Student: The target is a GLOBIN domain-containing protein from Rhabditida, and the binder is a 93-residue minibinder. These are the two sequences.
Target: MLGQQELQFFFRLPAVIHDERDWRSTLASFKETFSEINMPMKEFNKVTDAFLAAMKKNAGGVSAEQKKEWEALLSKAYDDMKKWGWY
Starting binder: MTTEEKAEREMERILADPEFQQALKDLKEKVNSASPEKRERIRKEWKELSEQMIALGKEAVKEMEEKGVSEKWIIFFQVQILKFEVISEVIIN

Predicted starting complex, target first:
Amino acid sequence: MLGQQELQFFFRLPAVIHDERDWRSTLASFKETFSEINMPMKEFNKVTDAFLAAMKKNAGGVSAEQKKEWEALLSKAYDDMKKWGWY
Amino acid sequence: MTTEEKAEREMERILADPEFQQALKDLKEKVNSASPEKRERIRKEWKELSEQMIALGKEAVKEMEEKGVSEKWIIFFQVQILKFEVISEVIIN
């Protein structure tokens, strides 16, 4: 169990974004993990902003198209977790 | 201790975990059981992906530090980067 979760946070999201059931299940798993370790979820917006800022600085050499996809993916994760009341 | 040193200590605990070691072994066996052509395709794709994800993750950690994100988040993501590096080495090698 831990090995799968250990790999999966932001790096898993692209694999599941196209299936709403898998997407919701994956985010629910992250919420459970973060609850167990008392992660400060109030800061989740700052965390997603940090990833977006990293992409703007050409982190990882991503193409403009990949950057746009990552921005959409992270914004959706933030919006859905907020919409579902998970933080 | 720095957040980086704390993350490295956490990664040492994870590497010592028999369940994690078994997961790495299972992953390597799965990759090795694929046809030679599929193995080479998997390794090439993972090498490109891992380089991009590690660099992105490291830059994101720097942004989190600048934005004053709590140490707990920073350590969590530093551990994810270290785990990803270990897993990528298993897939590629």
């Amino acid at each position: 169990m831990l090995g799968q979760q250990e790999l999966q946070f932001f790096f898993r999201l692209p694999a599941v974004i196209h299936d709403e059931r898998d997407w919701r299940s994956t985010l629910a798993s992250f919420k459970e993990t973060f609850s167990e370790i008392n992660m400060p979820m109030k800061e989740f917006n700052k965390v997603t902003d940090a990833f977006l800022a990293a992409m703007k600085k050409n982190a990882g050499g991503v193409s403009a198209e990949q950057k746009k996809e990552w921005e959409a993916l992270l914004s959706k994760a933030y919006d859905d977790m907020k919409k579902w009341g998970w933080y | 201790m720095t957040t980086e040193e704390k993350a490295e200590r956490e990664m040492e605990r994870i590497l010592a975990d028999p369940e994690f070691q078994q997961a790495l072994k299972d992953l390597k066996e799965k990759v090795n059981s694929a046809s030679p052509e599929k193995r080479e395709r998997i390794r090439k794709e993972w090498k490109e992906l891992s380089e991009q994800m590690i660099a992105l993750g490291k830059e994101a950690v720097k942004e989190m530090e600048e934005k004053g994100v709590s140490e707990k988040w920073i350590i969590f993501f530093q551990v994810q980067i270290l785990k990803f590096e270990v897993i990528s080495e298993v897939i590629i090698n």
Where do they meet?

Tutor: Mostly through the binder's helices 3 and 4 and the loop between them. They face a greasy patch on the target, including F9, F10, F11, F34, M39, F44, V47, F51 and W70, with charged E43, K46 and K57 among the residues around it. The structures here are modelled, and every effect on binding is a prediction drawn from them, not a measurement.

Student: Describe the change in predicted affinity when E goes to S at position 63 and M to K at position 64.

Tutor: Predicted affinity falls by a large margin, so the start remains the current lead. In helix 3, E63 lies against the target's A50, A53 and A54 and forms a salt bridge with K57, while M64 covers A50 and F51. The model finds no trustworthy placement for the variant. Plausibly, losing a charge partner and putting a charge on a greasy spot both hurt, but the pair can't be separated.

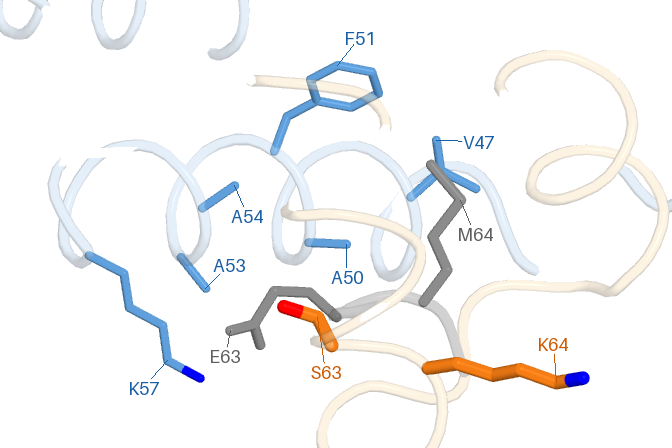
E63S and M64K laid onto the earlier design's pose, old side chains gray, new ones orange, and target residues including A50, F51 and K57 blue. These views use one predicted model apiece and draw its polar contacts as dashes; a bond that most other predictions lack is treated as absent in the text.

Student: How is the favourability of binding affected by W to F at position 73?

Tutor: It is predicted to go down, a long way, and the lead is unchanged. W73, in helix 4, reaches the target's F34, M39, P40, M41, E43, F44 and V47, and its side chain hydrogen-bonds to the backbone of P40. The variant has no reliable pose. Phenylalanine is smaller and can't make that hydrogen bond, which may be why.

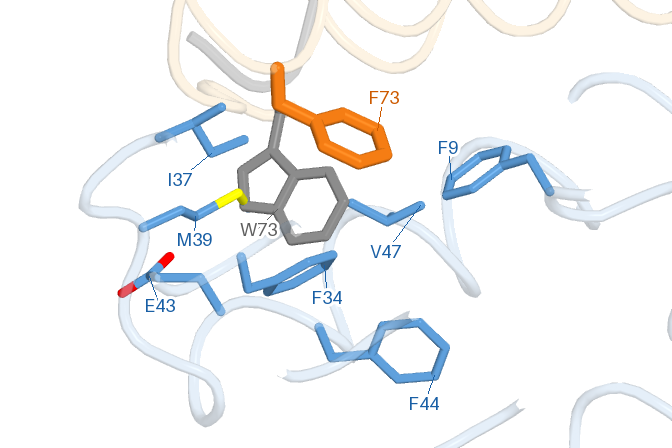
W73F beside target residues F34, M39, F44 and V47.

Student: Keep W to F at position 73 and add S to H at position 70. Stronger binder, weaker binder, or no change?

Tutor: Weaker binder, by prediction, though not as drastically; the lead stays. In the loop, S70 hydrogen-bonds to the target's E43 through both backbone and side chain. H70 has neither bond and rests on M39 instead. F73 still touches F34, I37, M39 and V47, but binder K72 loses its hydrogen bonds to the backbone of I37 and N38. Fewer polar contacts may explain the drop. Why this pair fares less badly than W73F alone, the contacts don't say.

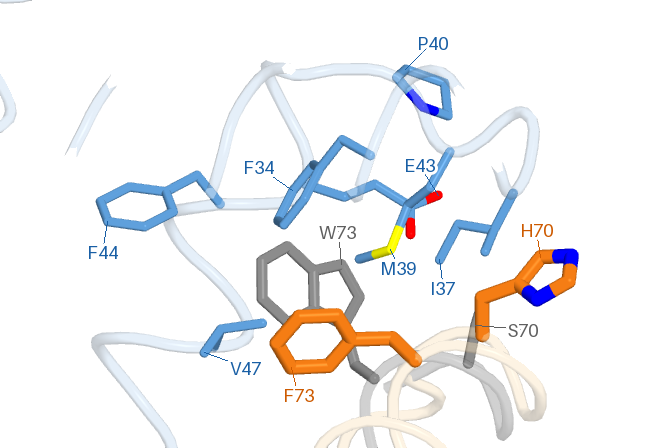
W73F with S70H, near target residues F34, M39, E43 and V47.

Student: I'm planning to introduce E to Q at position 59 and F to L at position 84. What happens to binding?

Tutor: Binding is predicted to increase, and this variant becomes the current lead. Q59, in helix 3, touches the target's A54 and A59 just as E59 does. In helix 4, residue 84 only grazes F11 before the change, and grazes Q8 and F11 after it. The contacts hardly differ, so they don't explain the gain or say which change brings it.

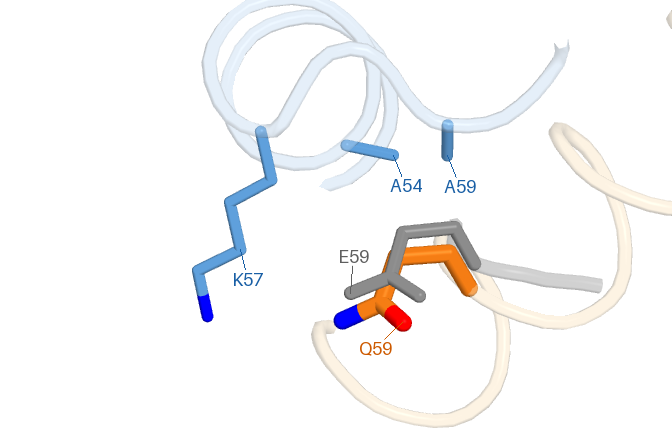
E59Q beside target residues A54, K57 and A59.

Student: How does a variant with W to A at position 73 and L back to F at position 84 stack up against the current lead?

Tutor: Far behind it, in the predictions, so the lead holds. A73 keeps only M39 of the target surface that W73 covers, and the hydrogen bond to P40's backbone is gone. F84 does gain L7. Nearby, binder F76 loses F34 and K72 loses its hydrogen bond to N38's backbone. The likeliest reason is the large greasy area left uncovered at position 73.

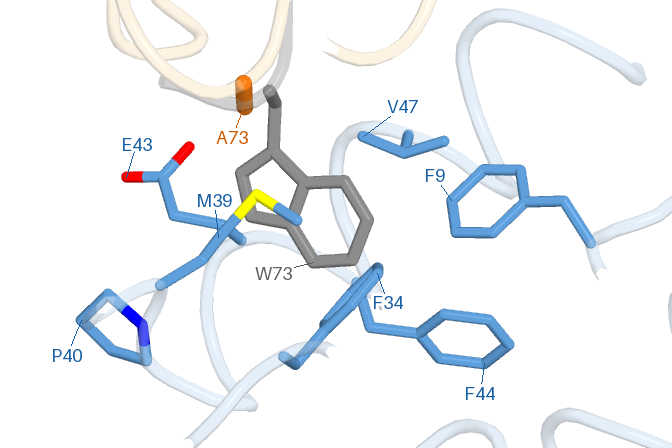
W73A, with target residues F34, M39, F44 and V47 around it.

Student: Describe the change in predicted affinity for Q to Y at position 59 with S to D at position 70.

Tutor: Predicted affinity falls, and the lead stays. Y59 keeps the target's A54 but loses A59. D70 keeps its backbone hydrogen bond to E43 and loses the side-chain one, leaving two acids close together. That repulsion is a reasonable suspect, though Y59 may share the blame.

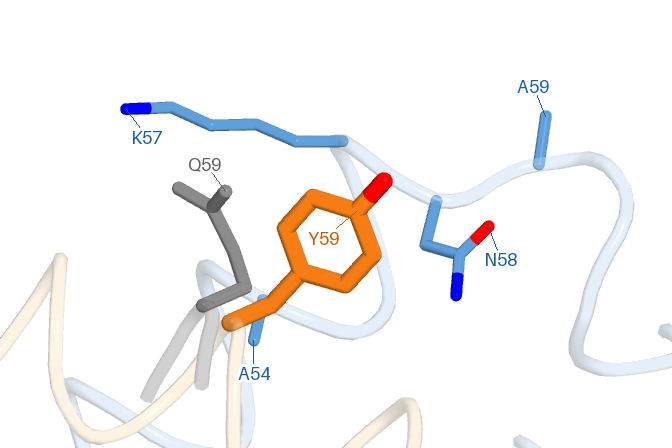
Q59Y near target residues A54, K57, N58 and A59.

Student: And the favourability of binding with Q to R at position 59 and V to E at position 69?

Tutor: It is expected to go down sharply; the lead is unchanged. Before the change, Q59 sits on A54 and A59, and V69, in the loop, sits on the target's K46. An acid beside a lysine sounds helpful, yet the variant has no dependable pose, so the contacts can't tell us what goes wrong.

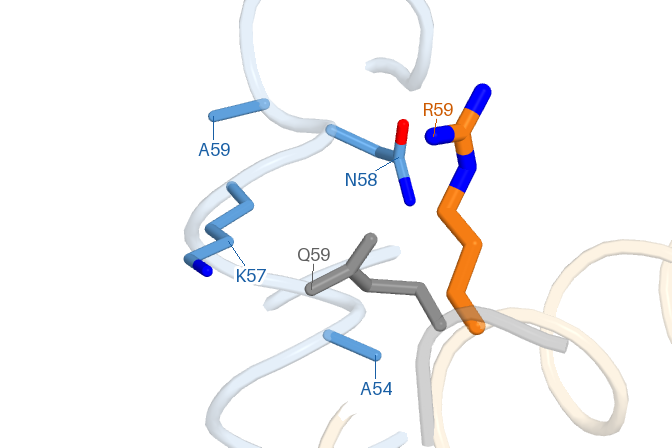
Q59R near target residues A54, K57, N58 and A59.

Student: Which bin for A to R at position 23 with K to F at position 67?

Tutor: Stronger binder, as predicted, and the new current lead. A23, in helix 2, has no steady contact with the target, whereas R23 forms a salt bridge with E6. In helix 3, K67 lies on D49 and A50, and F67 adds A53. A new charge pair and more greasy contact could both help, but they arrive together.

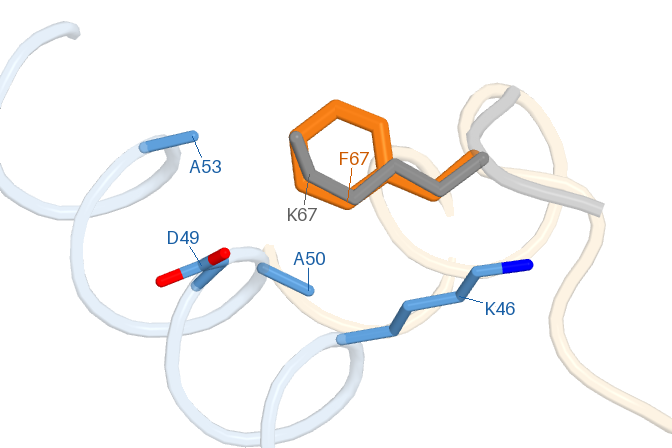
K67F over target residues D49, A50 and A53.

Student: Suppose I introduce F back to K at position 67, plus K to L at position 30. What happens to binding?

Tutor: Binding is predicted to stay about where it is, so the lead is kept. K67 gives up A53 but still covers D49 and A50. L30, in helix 2, touches the target's L2 just as K30 does. With so little contact changed, a level result is unsurprising, and phenylalanine at 67 doesn't look essential.

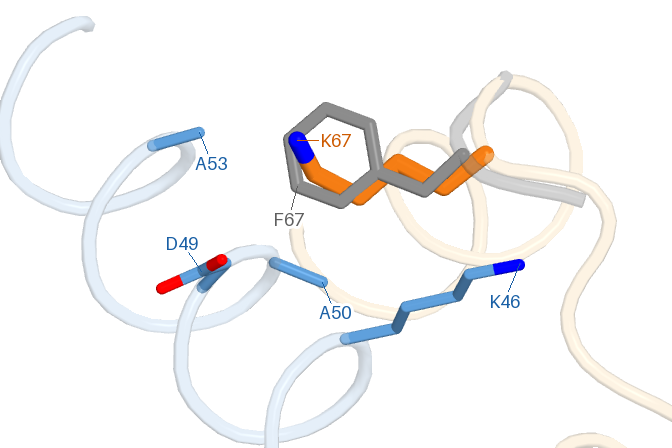
F67K over target residues D49, A50 and A53.

Student: How does L to N at position 56 with F to S at position 76 compare with the current lead?

Tutor: Far behind it, by prediction; the lead stays. L56, in helix 3, nestles against the target's F51, A54 and M55, and F76, in helix 4, against F9, F34 and M39. The variant has no confident placement. Small polar side chains probably suit such greasy surroundings poorly, though the two changes aren't separated.

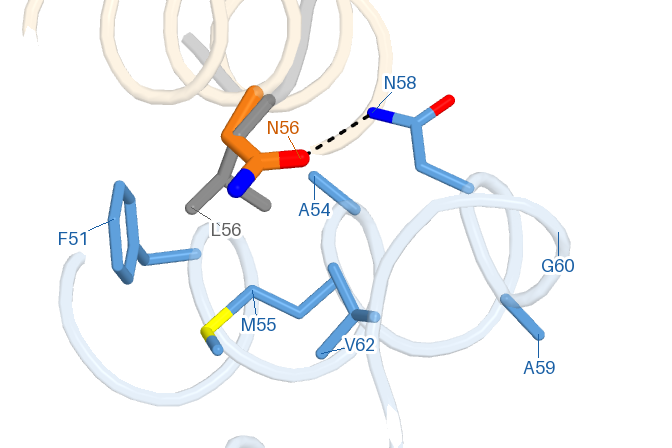
L56N near target residues F51, A54 and M55.

Student: Describe the change in predicted affinity for L to K at position 49 alone.

Tutor: Predicted affinity rises, and this is the new current lead. Residue 49, in helix 3, rests on the target's M1 as either leucine or lysine. No new contact appears, and binder Q52 even loses V62, so the contacts leave the gain unexplained. As a single change, though, it earns the credit.

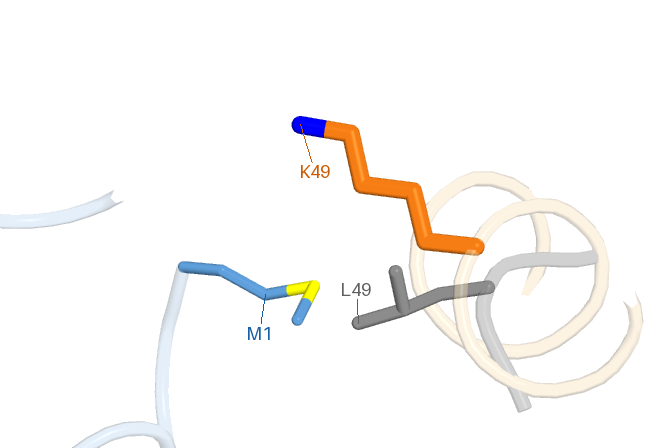
L49K beside target residue M1.

Student: What about favourability with Q to W at position 52 and W to Y at position 73?

Tutor: It is predicted to go down heavily, and the lead remains. Y73 keeps M39 and P40 but loses F9, F34, F44 and V47, and its hydrogen bond moves to N38's backbone. W52 swaps a hydrogen bond to the target's Q66 for contact with F11. The whole pose shifts, and R23 loses its salt bridge with E6. Tyrosine's smaller, more polar ring may fill the greasy site less well.

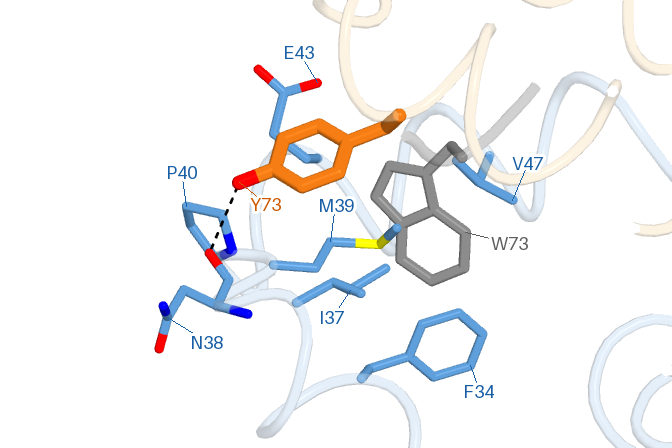
W73Y near target residues F34, N38, M39, P40 and V47.

Student: Bin this one: E to D at position 45 and W to Q at position 46.

Tutor: Stronger binder, in the predictions, and the new current lead. Both residues are in helix 3. D45's side chain hydrogen-bonds to the backbone of the target's M1, which E45 only grazes. Q46 gives up W46's contact with L2 and G3 but keeps M1 and the hydrogen bond to L2's backbone. The added polar contact may help; the shares can't be split.

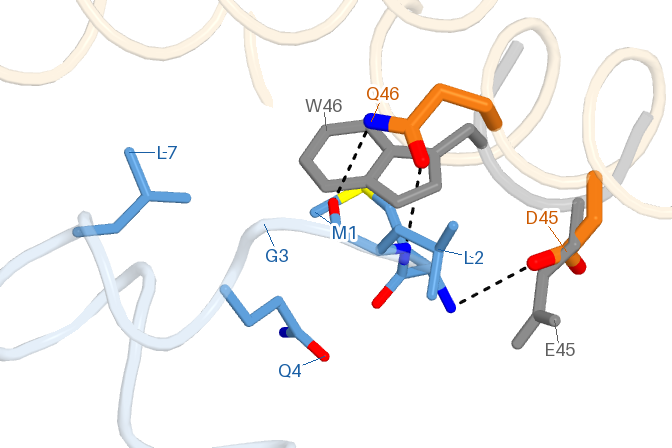
E45D and W46Q near target residues M1, L2 and G3.

Student: Next I'd introduce Q to E at position 46 and F to N at position 76. What happens to binding?

Tutor: Binding is predicted to decrease greatly, and the lead stays. F76 now covers the target's Q8, F9, F34 and M39, and Q46 holds M1 and L2's backbone. The variant has no reliable pose. Polar asparagine in F76's greasy setting is a likely problem, but E46 can't be cleared.

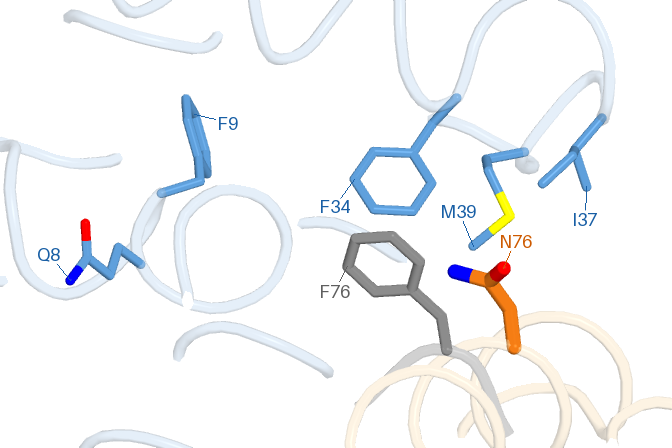
F76N near target residues F9, F34 and M39.

Student: How does L to V at position 84 with I to N at position 87 stack up?

Tutor: Far behind the lead, which is kept, according to the predictions. Both are in helix 4. V84 keeps the target's L7 but loses M1 and F11. N87 trades contact with E6 for a hydrogen bond to G3's backbone. Less greasy coverage, from a smaller and a more polar side chain, may outweigh that new bond.

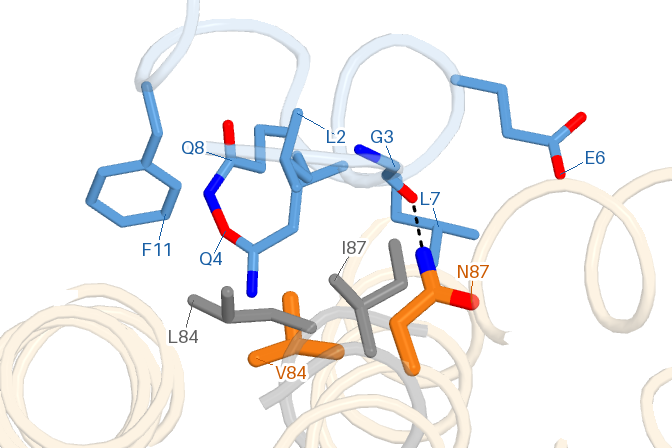
L84V and I87N near target residues M1-side neighbours L2, G3, E6, L7 and F11.

Student: Describe the change in predicted affinity for M to E at position 53 alone.

Tutor: Predicted affinity falls, and the lead stands. M53, in helix 3, touches the target's M1, F11 and W70; E53 keeps only F11. A charged side chain probably fits poorly among such greasy neighbours, and with a single change the loss belongs to this position.

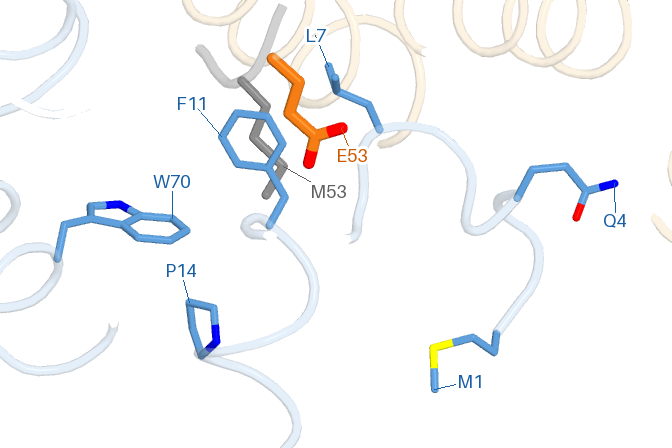
M53E near target residues M1, F11 and W70.

Student: And favourability with Q back to E at position 59 and M to Q at position 64?

Tutor: It is predicted to go down a long way, so the lead is kept. E59 still touches the target's A54 and A59, while Q64 keeps A50 and loses F51. Less greasy contact at 64 is a plausible cause, but E59 comes along with it.

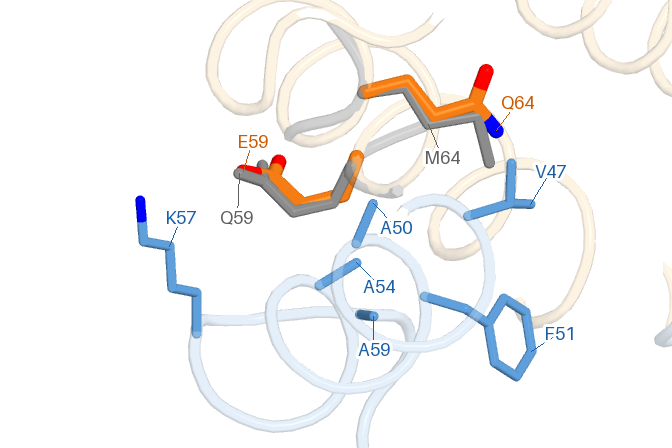
Q59E and M64Q near target residues A50, F51, A54 and A59.

Student: So which design is best overall?

Tutor: The current lead, which carries R23, D45, Q46, K49, Q59, F67 and L84. It is predicted to bind far better than the start.
Final binder: MTTEEKAEREMERILADPEFQQRLKDLKEKVNSASPEKRERIRKDQKEKSEQMIALGKQAVKEMEEFGVSEKWIIFFQVQILKLEVISEVIIN

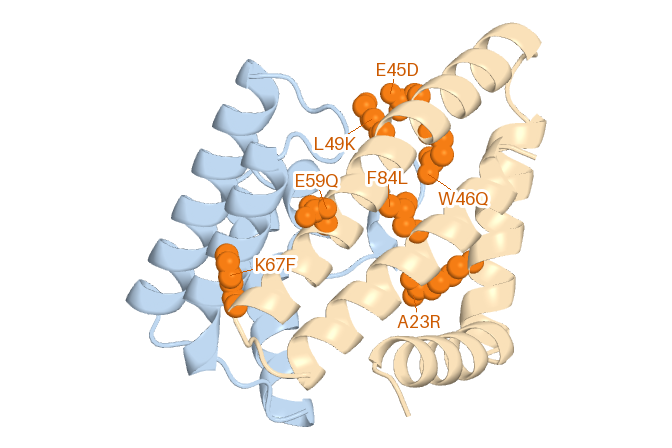
The whole final complex, target pale blue and binder pale orange, with side chains that differ from the start as orange spheres.

Student: What does this target want from a binder?

Tutor: The predictions favor a broad greasy face with polar contacts around it. Position 73 is the clearest case: tryptophan covers the patch from F9 to V47, and phenylalanine, alanine and tyrosine all fall behind, phenylalanine even on its own. Position 53 prefers methionine to glutamate, also shown alone. Greasy side chains look right at 56, 64, 76, 84 and 87 too, though the evidence there comes from paired changes.

Around that face, E63 pairs with the target's K57 and R23 with E6, while S70 bonds to E43; an acid at 70 is best avoided. D45 and Q46 suit the target's first residues, and lysine at 49 beats leucine for reasons the contacts don't show. Glutamine at 59 sits in the best design, and tyrosine, arginine and glutamate there all appear in weaker variants, but never alone. Position 67 seems tolerant of phenylalanine or lysine. Above all, avoid shrinking W73 or placing polar or charged groups against the greasy patch.